Fitting an antibody to a TraR/DksA family regulator

The chemical problem at this site is that opposite charges sit close together, with small, nonpolar patches between them. Acids and bases line a helix and the neighbouring loops, so a side chain that suits one neighbour may repel the next. Our target is a TraR/DksA family transcriptional regulator from Aquabacterium sp., and our binder is an antibody Fv. The structures and outcomes are all computed predictions, with no affinity measurement behind them.

Here is the target: MSVNTVAGQPEHLTPAHLEALRQRMQAQVDELVARDAALRTQLSSEASATANNFLAGAEGALNNESDEEAVALLHHEQGELAALNDALARMRSGHYGWCGACGEAISAARLDAVPEARLCIQCQDASEHLRPG

Here is the starting antibody: VH: EVQLVESGGGLVQPGGSLRLSCAASGFTFNGLGMHWVRQAPGKGLEWVASINLHSGSASYADSVKGRFTISADTSKNTAYLQMNSLRAEDTAVYYCARLAVVSDPFYPGYPSLFLDYWGQGTLVTVSS VL: DIQMTQSPSSLSASVGDRVTITCRASQSIDDYLAWYQQKPGKAPKLLIYSADTLASGVPSRFSGSRSGTDFTLTISSLQPEDFATYYCQQDFPRPLTFGQGTKVEIK

Modelled complex:
């Protein structure tokens, strides 16, 4: 009941399996939110502002190496958090478990390893090697 | 430049068959996917089929499943749509389009997907 | 399946007008929405991807935005070449769902 089972869910994902994945992802979200808060208490006000900026490249040049490492980690964790929240939204809407590129079901093994995956392993591998032209 | 050119359309009787081709240039055909999208006269866009260019896995709209087959030949930089058991409602301009991927610089494992290049289309008319 | 409902289905406008087209998803699709422009007899052309990012070569008068499941395409000052049909499209969860289109006509 806590997992949407409307038409379009892959047959290989039982309601119990979906709920286990949902709980894992929610725990990961909670952990990332806590880590974000902890990292920000260690940063200068300039470094904290840089971590919030999507355009944080060269503009965010920082005064010490510790802040630079923390800001890079915060940016990565913000991306991971967005992906997890999107996957949880796909579960609520009944659209979880399908590859966005080819339309095939994402394997249970892949979802067990990367619950937030939007692509099957084949499409993900192709996307990481794709070049225009 | 990236170009997609469809061919193979024409007039066919109901129950007949046609094979459409989509020739690609200006990019390596080893990308994620190619899609066929059709547009009936005076109507909107309807997705028809997709193929993953690496795995060969294919997906189809319910309206064509079992009648149409998408395929690709990466050595010729060409995708195909085999259309069998054609019906009057299959009358449309058929476009091929390239799937584009944009990686998130902070979480590249979660890319954005969209159709960045389209061919000019080939008309399929199914009439009795 | 996700349905994309565009509104309005058509509108009449003058050069220089601000035009707003809305696309509503029947379910959450995050930012995975694109906008396309299609002129009569031509293929669709990508305008915006990821809800708000302009494709290369698209004039800055075009913009996109999202509020929940509502997505908006805005043309800040309509030009003669902008009279066309506009489609929204999402690629998730499987594979492509298009809106029914919005025809922008000269008044």
């Amino acid at each position: 009941m806590s997992v949407n089972t409307v038409a379009g869910q892959p047959e290989h994902l039982t309601p119990a399996h979906l709920e286990a994945l949902r709980q894992r992802m929610q725990a990961q979200v909670d952990e990332l939110v806590a880590r974000d808060a902890a990292l920000r208490t260690q940063l200068s006000s300039e470094a904290s502002a840089t971590a919030n900026n999507f355009l944080a490249g060269a503009e965010g040049a920082l005064n010490n190496e510790s802040d630079e490492e923390a800001v890079a980690l915060l940016h990565h964790e913000q991306g991971e958090l967005a992906a997890l929240n999107d996957a949880l939204a796909r579960m609520r809407s009944g659209h979880y478990g399908w590859c966005g590129a080819c339309g095939e079901a994402i394997s249970a093994a892949r979802l067990d390893a990367v619950p937030e995956a939007r692509l099957c392993i084949q499409c993900q591998d192709a996307s990481e090697h794709l070049r225009p032209g | 430049e990236v170009q997609l050119v469809e061919s193979g359309g024409g007039l066919v009787q109901p129950g007949g068959s046609l094979r459409l081709s989509c020739a690609a240039s200006g990019f390596t055909f080893n990308g994620l996917g190619m899609h066929w999208v059709r547009q009936a006269p005076g109507k909107g866009l309807e997705w028809v089929a997709s193929i993953n260019l690496h795995s060969g896995s294919a997906s189809y709209a319910d309206s064509v499943k079992g009648r149409f087959t998408i395929s690709a030949d990466t050595s010729k930089n060409t995708a195909y749509l085999q259309m069998n058991s054609l019906r009057a409602e299959d009358t449309a301009v058929y476009y091929c389009a390239r799937l584009a991927v944009v990686s998130d610089p902070f979480y590249p494992g979660y890319p954005s997907l969209f159709l960045d290049y389209w061919g000019q289309g080939t008309l399929v008319t199914v009439s009795s | 399946d996700i349905q994309m409902t565009q509104s309005p289905s058509s509108l009449s406008a003058s050069v220089g007008d601000r035009v707003t087209i809305t696309c509503r998803a029947s379910q959450s699709i995050d930012d995975y929405l694109a906008w396309y422009q299609q002129k009569p007899g031509k293929a669709p052309k990508l305008l915006i991807y990821s809800a708000d990012t302009l494709a290369s070569g698209v004039p800055s008068r075009f913009s996109g935005s999202r509020s929940g499941t509502d997505f908006t395409l805005t043309i800040s000052s309509l030009q003669p070449e902008d009279f066309a049909t506009y489609y929204c499209q999402q690629d998730f969860p499987r594979p492509l769902t298009f809106g029914q289109g919005t025809k922008v006509e000269i008044k």

Numbering is sequential along each chain. Antibody residues are marked heavy or light, and unmarked residues belong to the target. At the outset, CDR-H3 reaches from the helix at H75 to the loop at R118, CDR-H2 lies near C102 and E104, and the light chain covers D86 to H95. We compare each mutant with the running best, initially this starting design.

We begin with heavy F106→Y + heavy Y110→H, both in CDR-H3, and predicted binding is stronger. Heavy Y106 still lies against H75 and now hydrogen bonds to it, giving up a backbone bond to H76. The smaller heavy H110 keeps the hydrogen bond to D86 but lets go of R90 and E116. Heavy P108 also gains a backbone bond to Q124. Either replacement could be responsible, and both enter the running best.

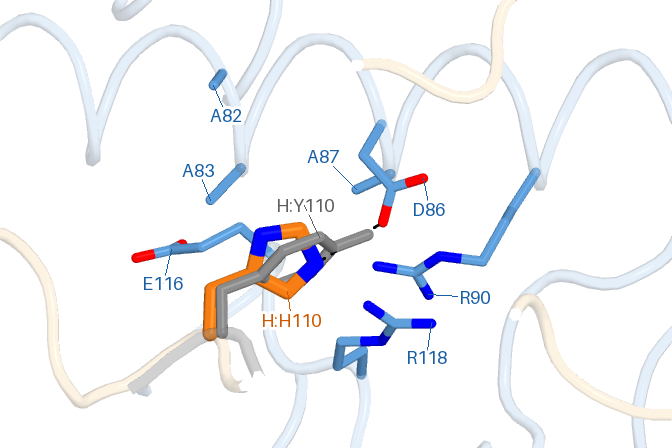
Heavy Y110→H near A83, D86 and R90, with the old side chain gray, the new one orange and the target's residues blue. Throughout, dashed lines are the polar contacts of just the one model drawn; the description keeps to bonds found in a majority of the models.

Heavy G33→A + heavy Y106→F + light D91→T leaves predicted affinity about level. Heavy position 33 makes no steady contact either way. Removing the tyrosine hydroxyl costs the bond to H75, and light T91 cannot keep the salt bridge to R118. However, the antibody shifts, and new hydrogen bonds from light Y32 to R118 and light Q27 to H95 may compensate. The running best stands.

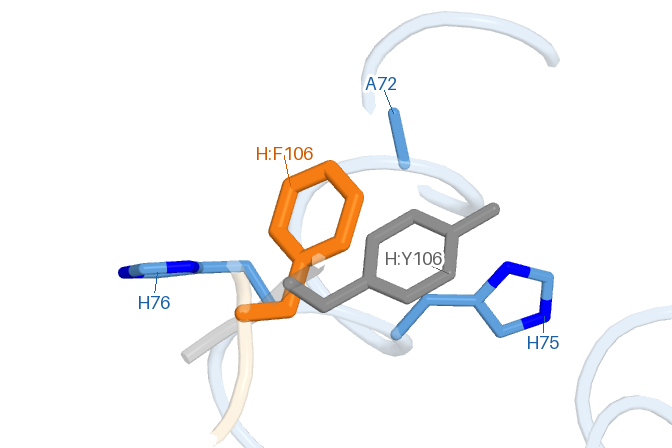
Heavy Y106→F beside A72, H75 and H76.

Heavy Y107→W + heavy P111→G + heavy L113→T is predicted to be tolerated, with no real gain. Tryptophan stays on the helix, exchanging the hydrogen bond to E116 for one to the H76 backbone. The other two replacements give up side-chain contact with R118 and L119, although heavy V101 reaches L119 as the complex rearranges. We carry none forward.

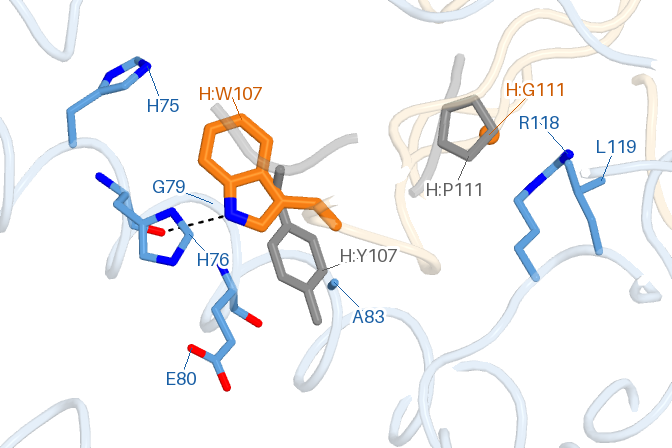
Heavy Y107→W + heavy P111→G near H76, E80, R118 and L119.

With heavy L99→R + heavy P111→I + heavy S112→Y, predicted affinity is lower. The model cannot place this mutant reliably, so we have only the old contacts to reason from. Heavy L99 rests against A101, a nonpolar spot that may suit a charge poorly, while heavy P111 and heavy S112 sit by R118, where extra bulk could disturb the loop.

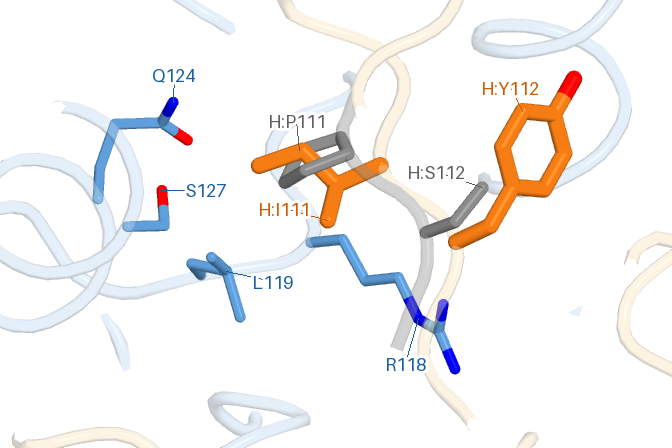
Heavy P111→I + heavy S112→Y near R118 and L119.

Heavy S57→Y + heavy A58→I + heavy Y106→R is predicted to be harmful, and the binding arrangement is uncertain. It removes a small CDR-H2 hydrogen-bond partner for E104 and the ring beside H75, either of which could matter. Heavy A58 has no steady contact to lose.

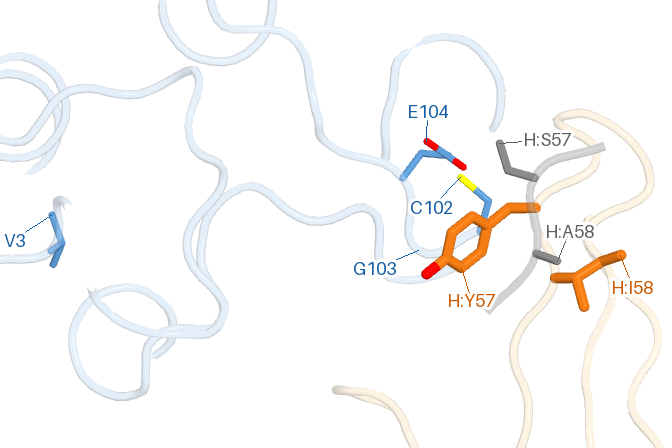
Heavy S57→Y + heavy A58→I near C102 and E104.

For heavy S103→V + light F92→Y + light R94→K, the predicted effect is negative, with no dependable placement. In the running best, heavy S103 grazes S127, light F92 touches D86, and light R94 in CDR-L3 hydrogen bonds to the backbone of G100 and A101. Lysine keeps the charge but lacks arginine's broad array of donors, which is one possible explanation.

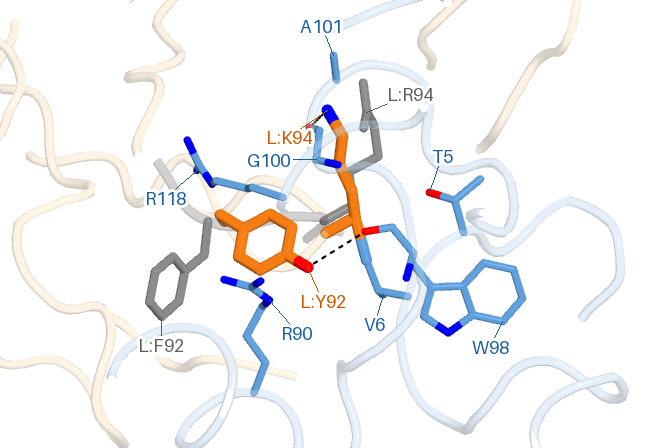
Light F92→Y + light R94→K near R90, G100, A101 and R118.

Predicted binding is much weaker for heavy Y106→N + light R94→I. The new contacts cannot be read with confidence, but isoleucine has no side-chain donor for the G100 and A101 backbone, and asparagine offers H75 far less surface than a ring.

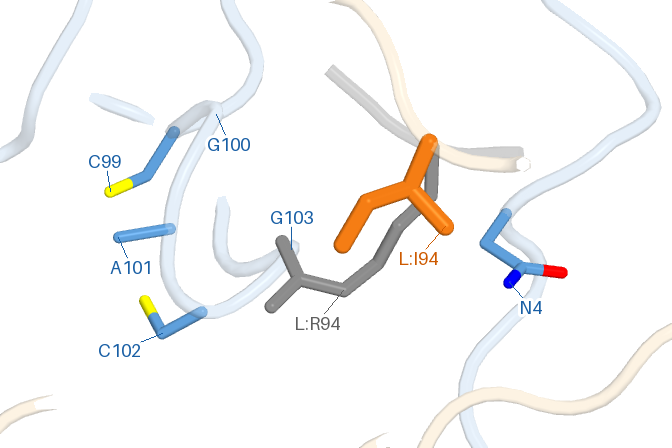
Light R94→I beside G100 and A101.

Heavy G31→Y + heavy L99→Y + light R94→T is predicted to be very damaging, and its position on the target is unresolved. One large ring replaces a glycine that skims L130, and another replaces the leucine against A101. Threonine is also probably too short to reproduce the bonds from light R94.

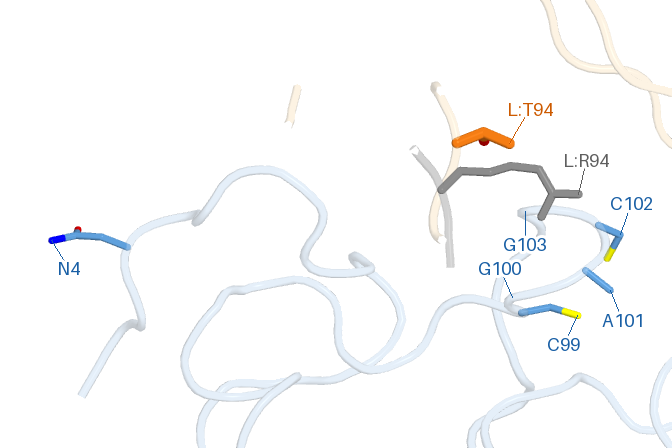
Light R94→T beside G100 and A101.

Heavy H54→D + heavy Y106→G gives lower predicted affinity, again without a trustworthy structure. Heavy H54 only brushes A126, so the more visible loss is the side chain against H75. Glycine may also loosen CDR-H3, and we cannot exclude a cost from the new acid.

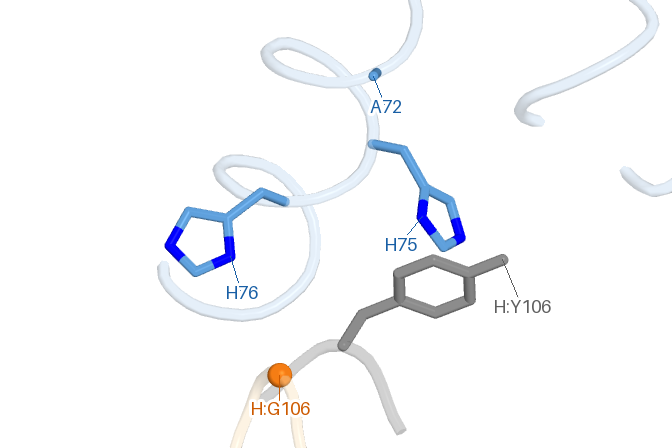
Heavy Y106→G beside A72, H75 and H76.

For heavy H54→W + light D91→T + light P93→T, predicted binding is much stronger. The broad tryptophan ring settles against Q122, and light T93 meets H95 where proline touched R90 and G100. Light T91 again surrenders the salt bridge, but in the shifted complex the light F92 backbone hydrogen bonds to R90 and R118, and heavy S103 bonds to S127. Heavy P111 loses its backbone bond to R118. The gain may come from this reseating as a whole, and all three replacements join the running best.

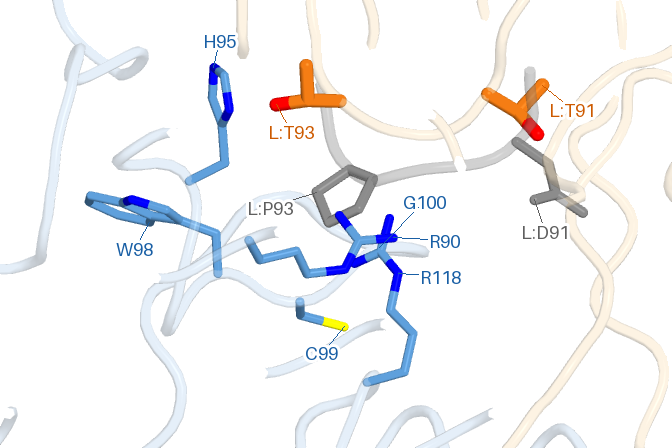
Light P93→T + light D91→T near R90, H95, G100 and R118.

Heavy N30→S + heavy L99→E has a strongly negative predicted effect, and no convincing complex emerges. Serine shortens the side chain that touches L130. Glutamate brings a charge to the A101 contact, where shedding its water would probably be costly.

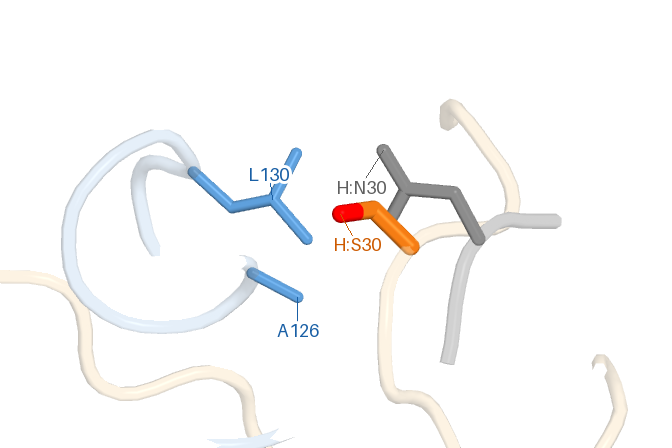
Heavy N30→S near A126 and L130, with the mutant laid onto the earlier design's pose.

Predicted affinity is far lower with heavy S103→G + heavy L113→V. Glycine removes the hydroxyl that bonds to S127, and valine only just reaches G100, which leucine touches well. Light F92 also loses its bond to R90, and light R94 its bond to G100, so these small truncations seem to spread across the interface.

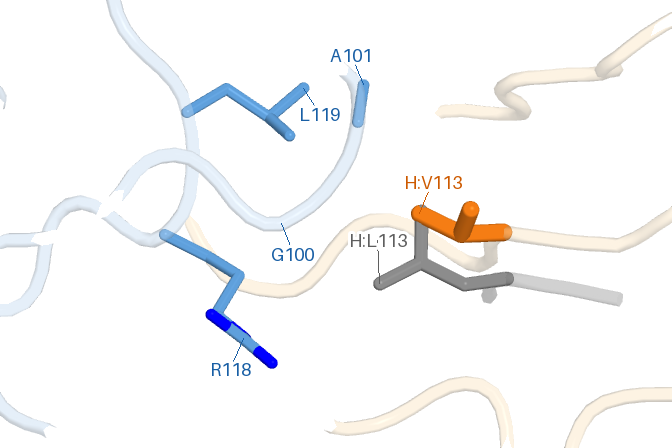
Heavy L113→V near G100, A101, R118 and L119.

Heavy G31→I + heavy Y107→W is predicted to be very harmful. Isoleucine in CDR-H1 gains only a glancing contact with L130. Tryptophan bonds to the H75 backbone and touches G79, but loses tyrosine's wider footprint and its bond to E116. The antibody moves, breaking the bond from heavy P108 to Q124. Tryptophan appeared in a tolerated mutant earlier, so its partners and surroundings probably matter.

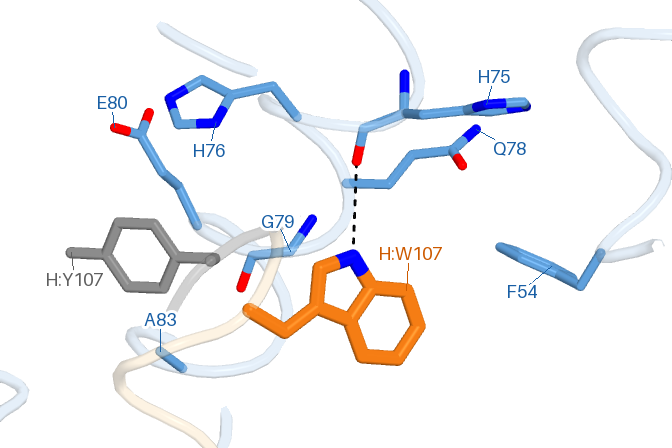
Heavy Y107→W near H75, G79, E80 and A83.

With heavy Y107→R + heavy P108→K, predicted binding is far weaker. Positive charges might seem suited to E80 and E116, yet neither forms a salt bridge. Arginine merely grazes G79 and lysine A83, while the ring contacts and the bonds to E116 and Q124 disappear. Shape appears to count for more than charge here.

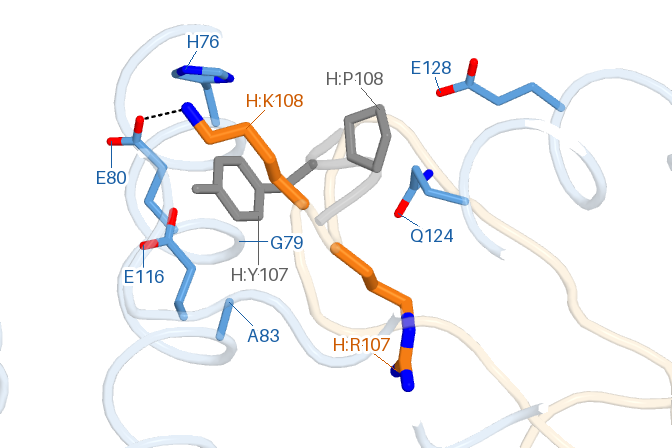
Heavy Y107→R + heavy P108→K near G79, E80, E116 and Q124.

Heavy A58→T + heavy V102→Y is predicted to be damaging. Neither original residue has a steady contact, and threonine adds none. The new tyrosine reaches P132, but heavy Y107 loses touch with H76, E80 and A83, which looks like a poor exchange.

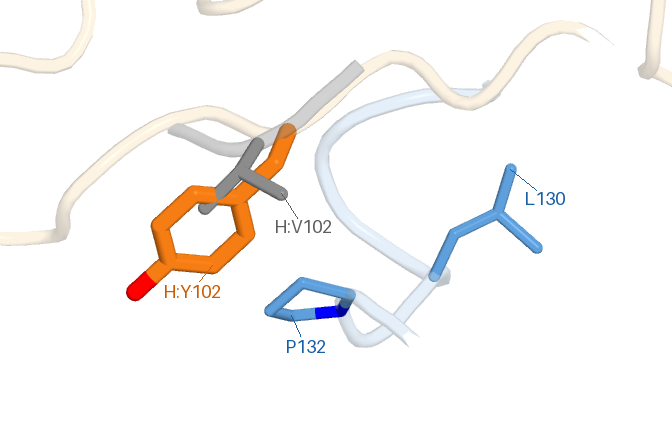
Heavy V102→Y near L130 and P132.

Heavy L99→Q + light R94→V makes predicted affinity much lower and leaves the placement in doubt. Both positions face the G100 and A101 loop. We lose a nonpolar contact and a hydrogen-bond donor together, and cannot separate their costs.

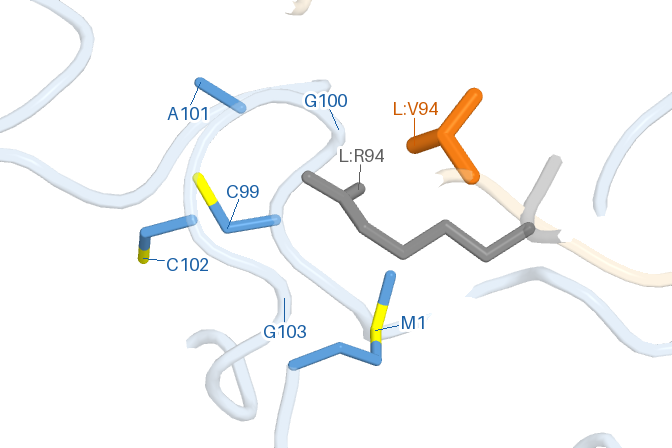
Light R94→V beside G100 and A101.

Heavy G109→N + light A55→E + light F92→R is predicted to be advantageous. Asparagine touches V114, where glycine made only faint contacts nearby. Light E55 in CDR-L2 turns an idle position into a salt bridge with R131, and heavy V102 and heavy F114 close in on that arginine too. Light R92 pairs with D86 and keeps the backbone bond to R118, though it loses the bond to R90 and sits near that like charge. The new charge pairs plausibly outweigh this cost, and all three replacements are kept.

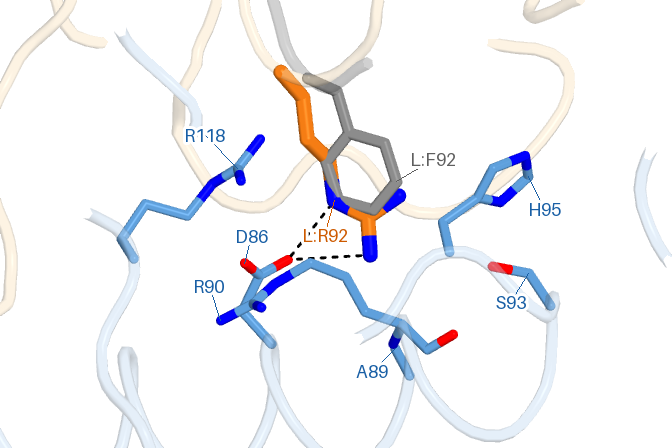
Light F92→R near D86, R90 and R118.

That mutant is the best overall. Its predicted binding is much stronger than at the start, and its interface is modelled with moderate confidence.

Here is its sequence: VH: EVQLVESGGGLVQPGGSLRLSCAASGFTFNGLGMHWVRQAPGKGLEWVASINLWSGSASYADSVKGRFTISADTSKNTAYLQMNSLRAEDTAVYYCARLAVVSDPYYPNHPSLFLDYWGQGTLVTVSS VL: DIQMTQSPSSLSASVGDRVTITCRASQSIDDYLAWYQQKPGKAPKLLIYSADTLESGVPSRFSGSRSGTDFTLTISSLQPEDFATYYCQQTRTRPLTFGQGTKVEIK

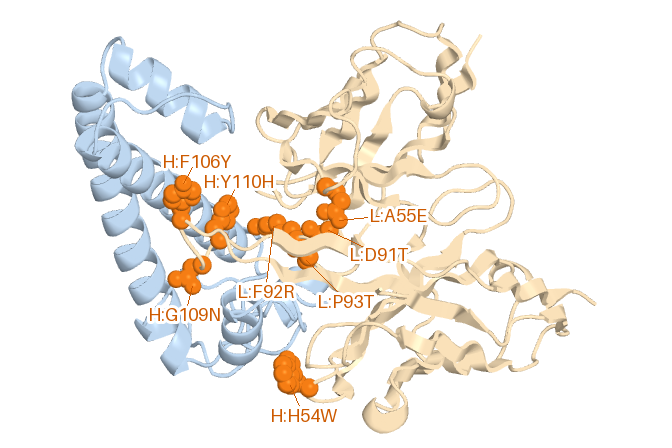
The whole final complex, with the target pale blue, the antibody pale orange and the side chains that differ from the start as orange spheres.

So what does this target want? Because replacements always come in groups, our answer is an inference. Along the helix, the predictions favor an aromatic ring at heavy 106 against H75, tyrosine at heavy 107 reaching E116, and heavy P108 bonding to Q124, with histidine accepted at heavy 110. At G100 and A101, they favor leucines at heavy 99 and 113 and arginine at light 94; every mutant replacing heavy L99 or light R94 has weaker predicted binding.

Around that core, the predictions favor small hydroxyls at heavy 57 and 103 for E104 and S127, and the combination of heavy W54 at Q122 with light T91 and light T93. Charges look useful where they find a partner, as light E55 does with R131 and light R92 with D86. The predictions argue against charge or polarity at heavy 99, removing the rings that lie along the helix, and adding peripheral bulk that pulls heavy Y107 out of place.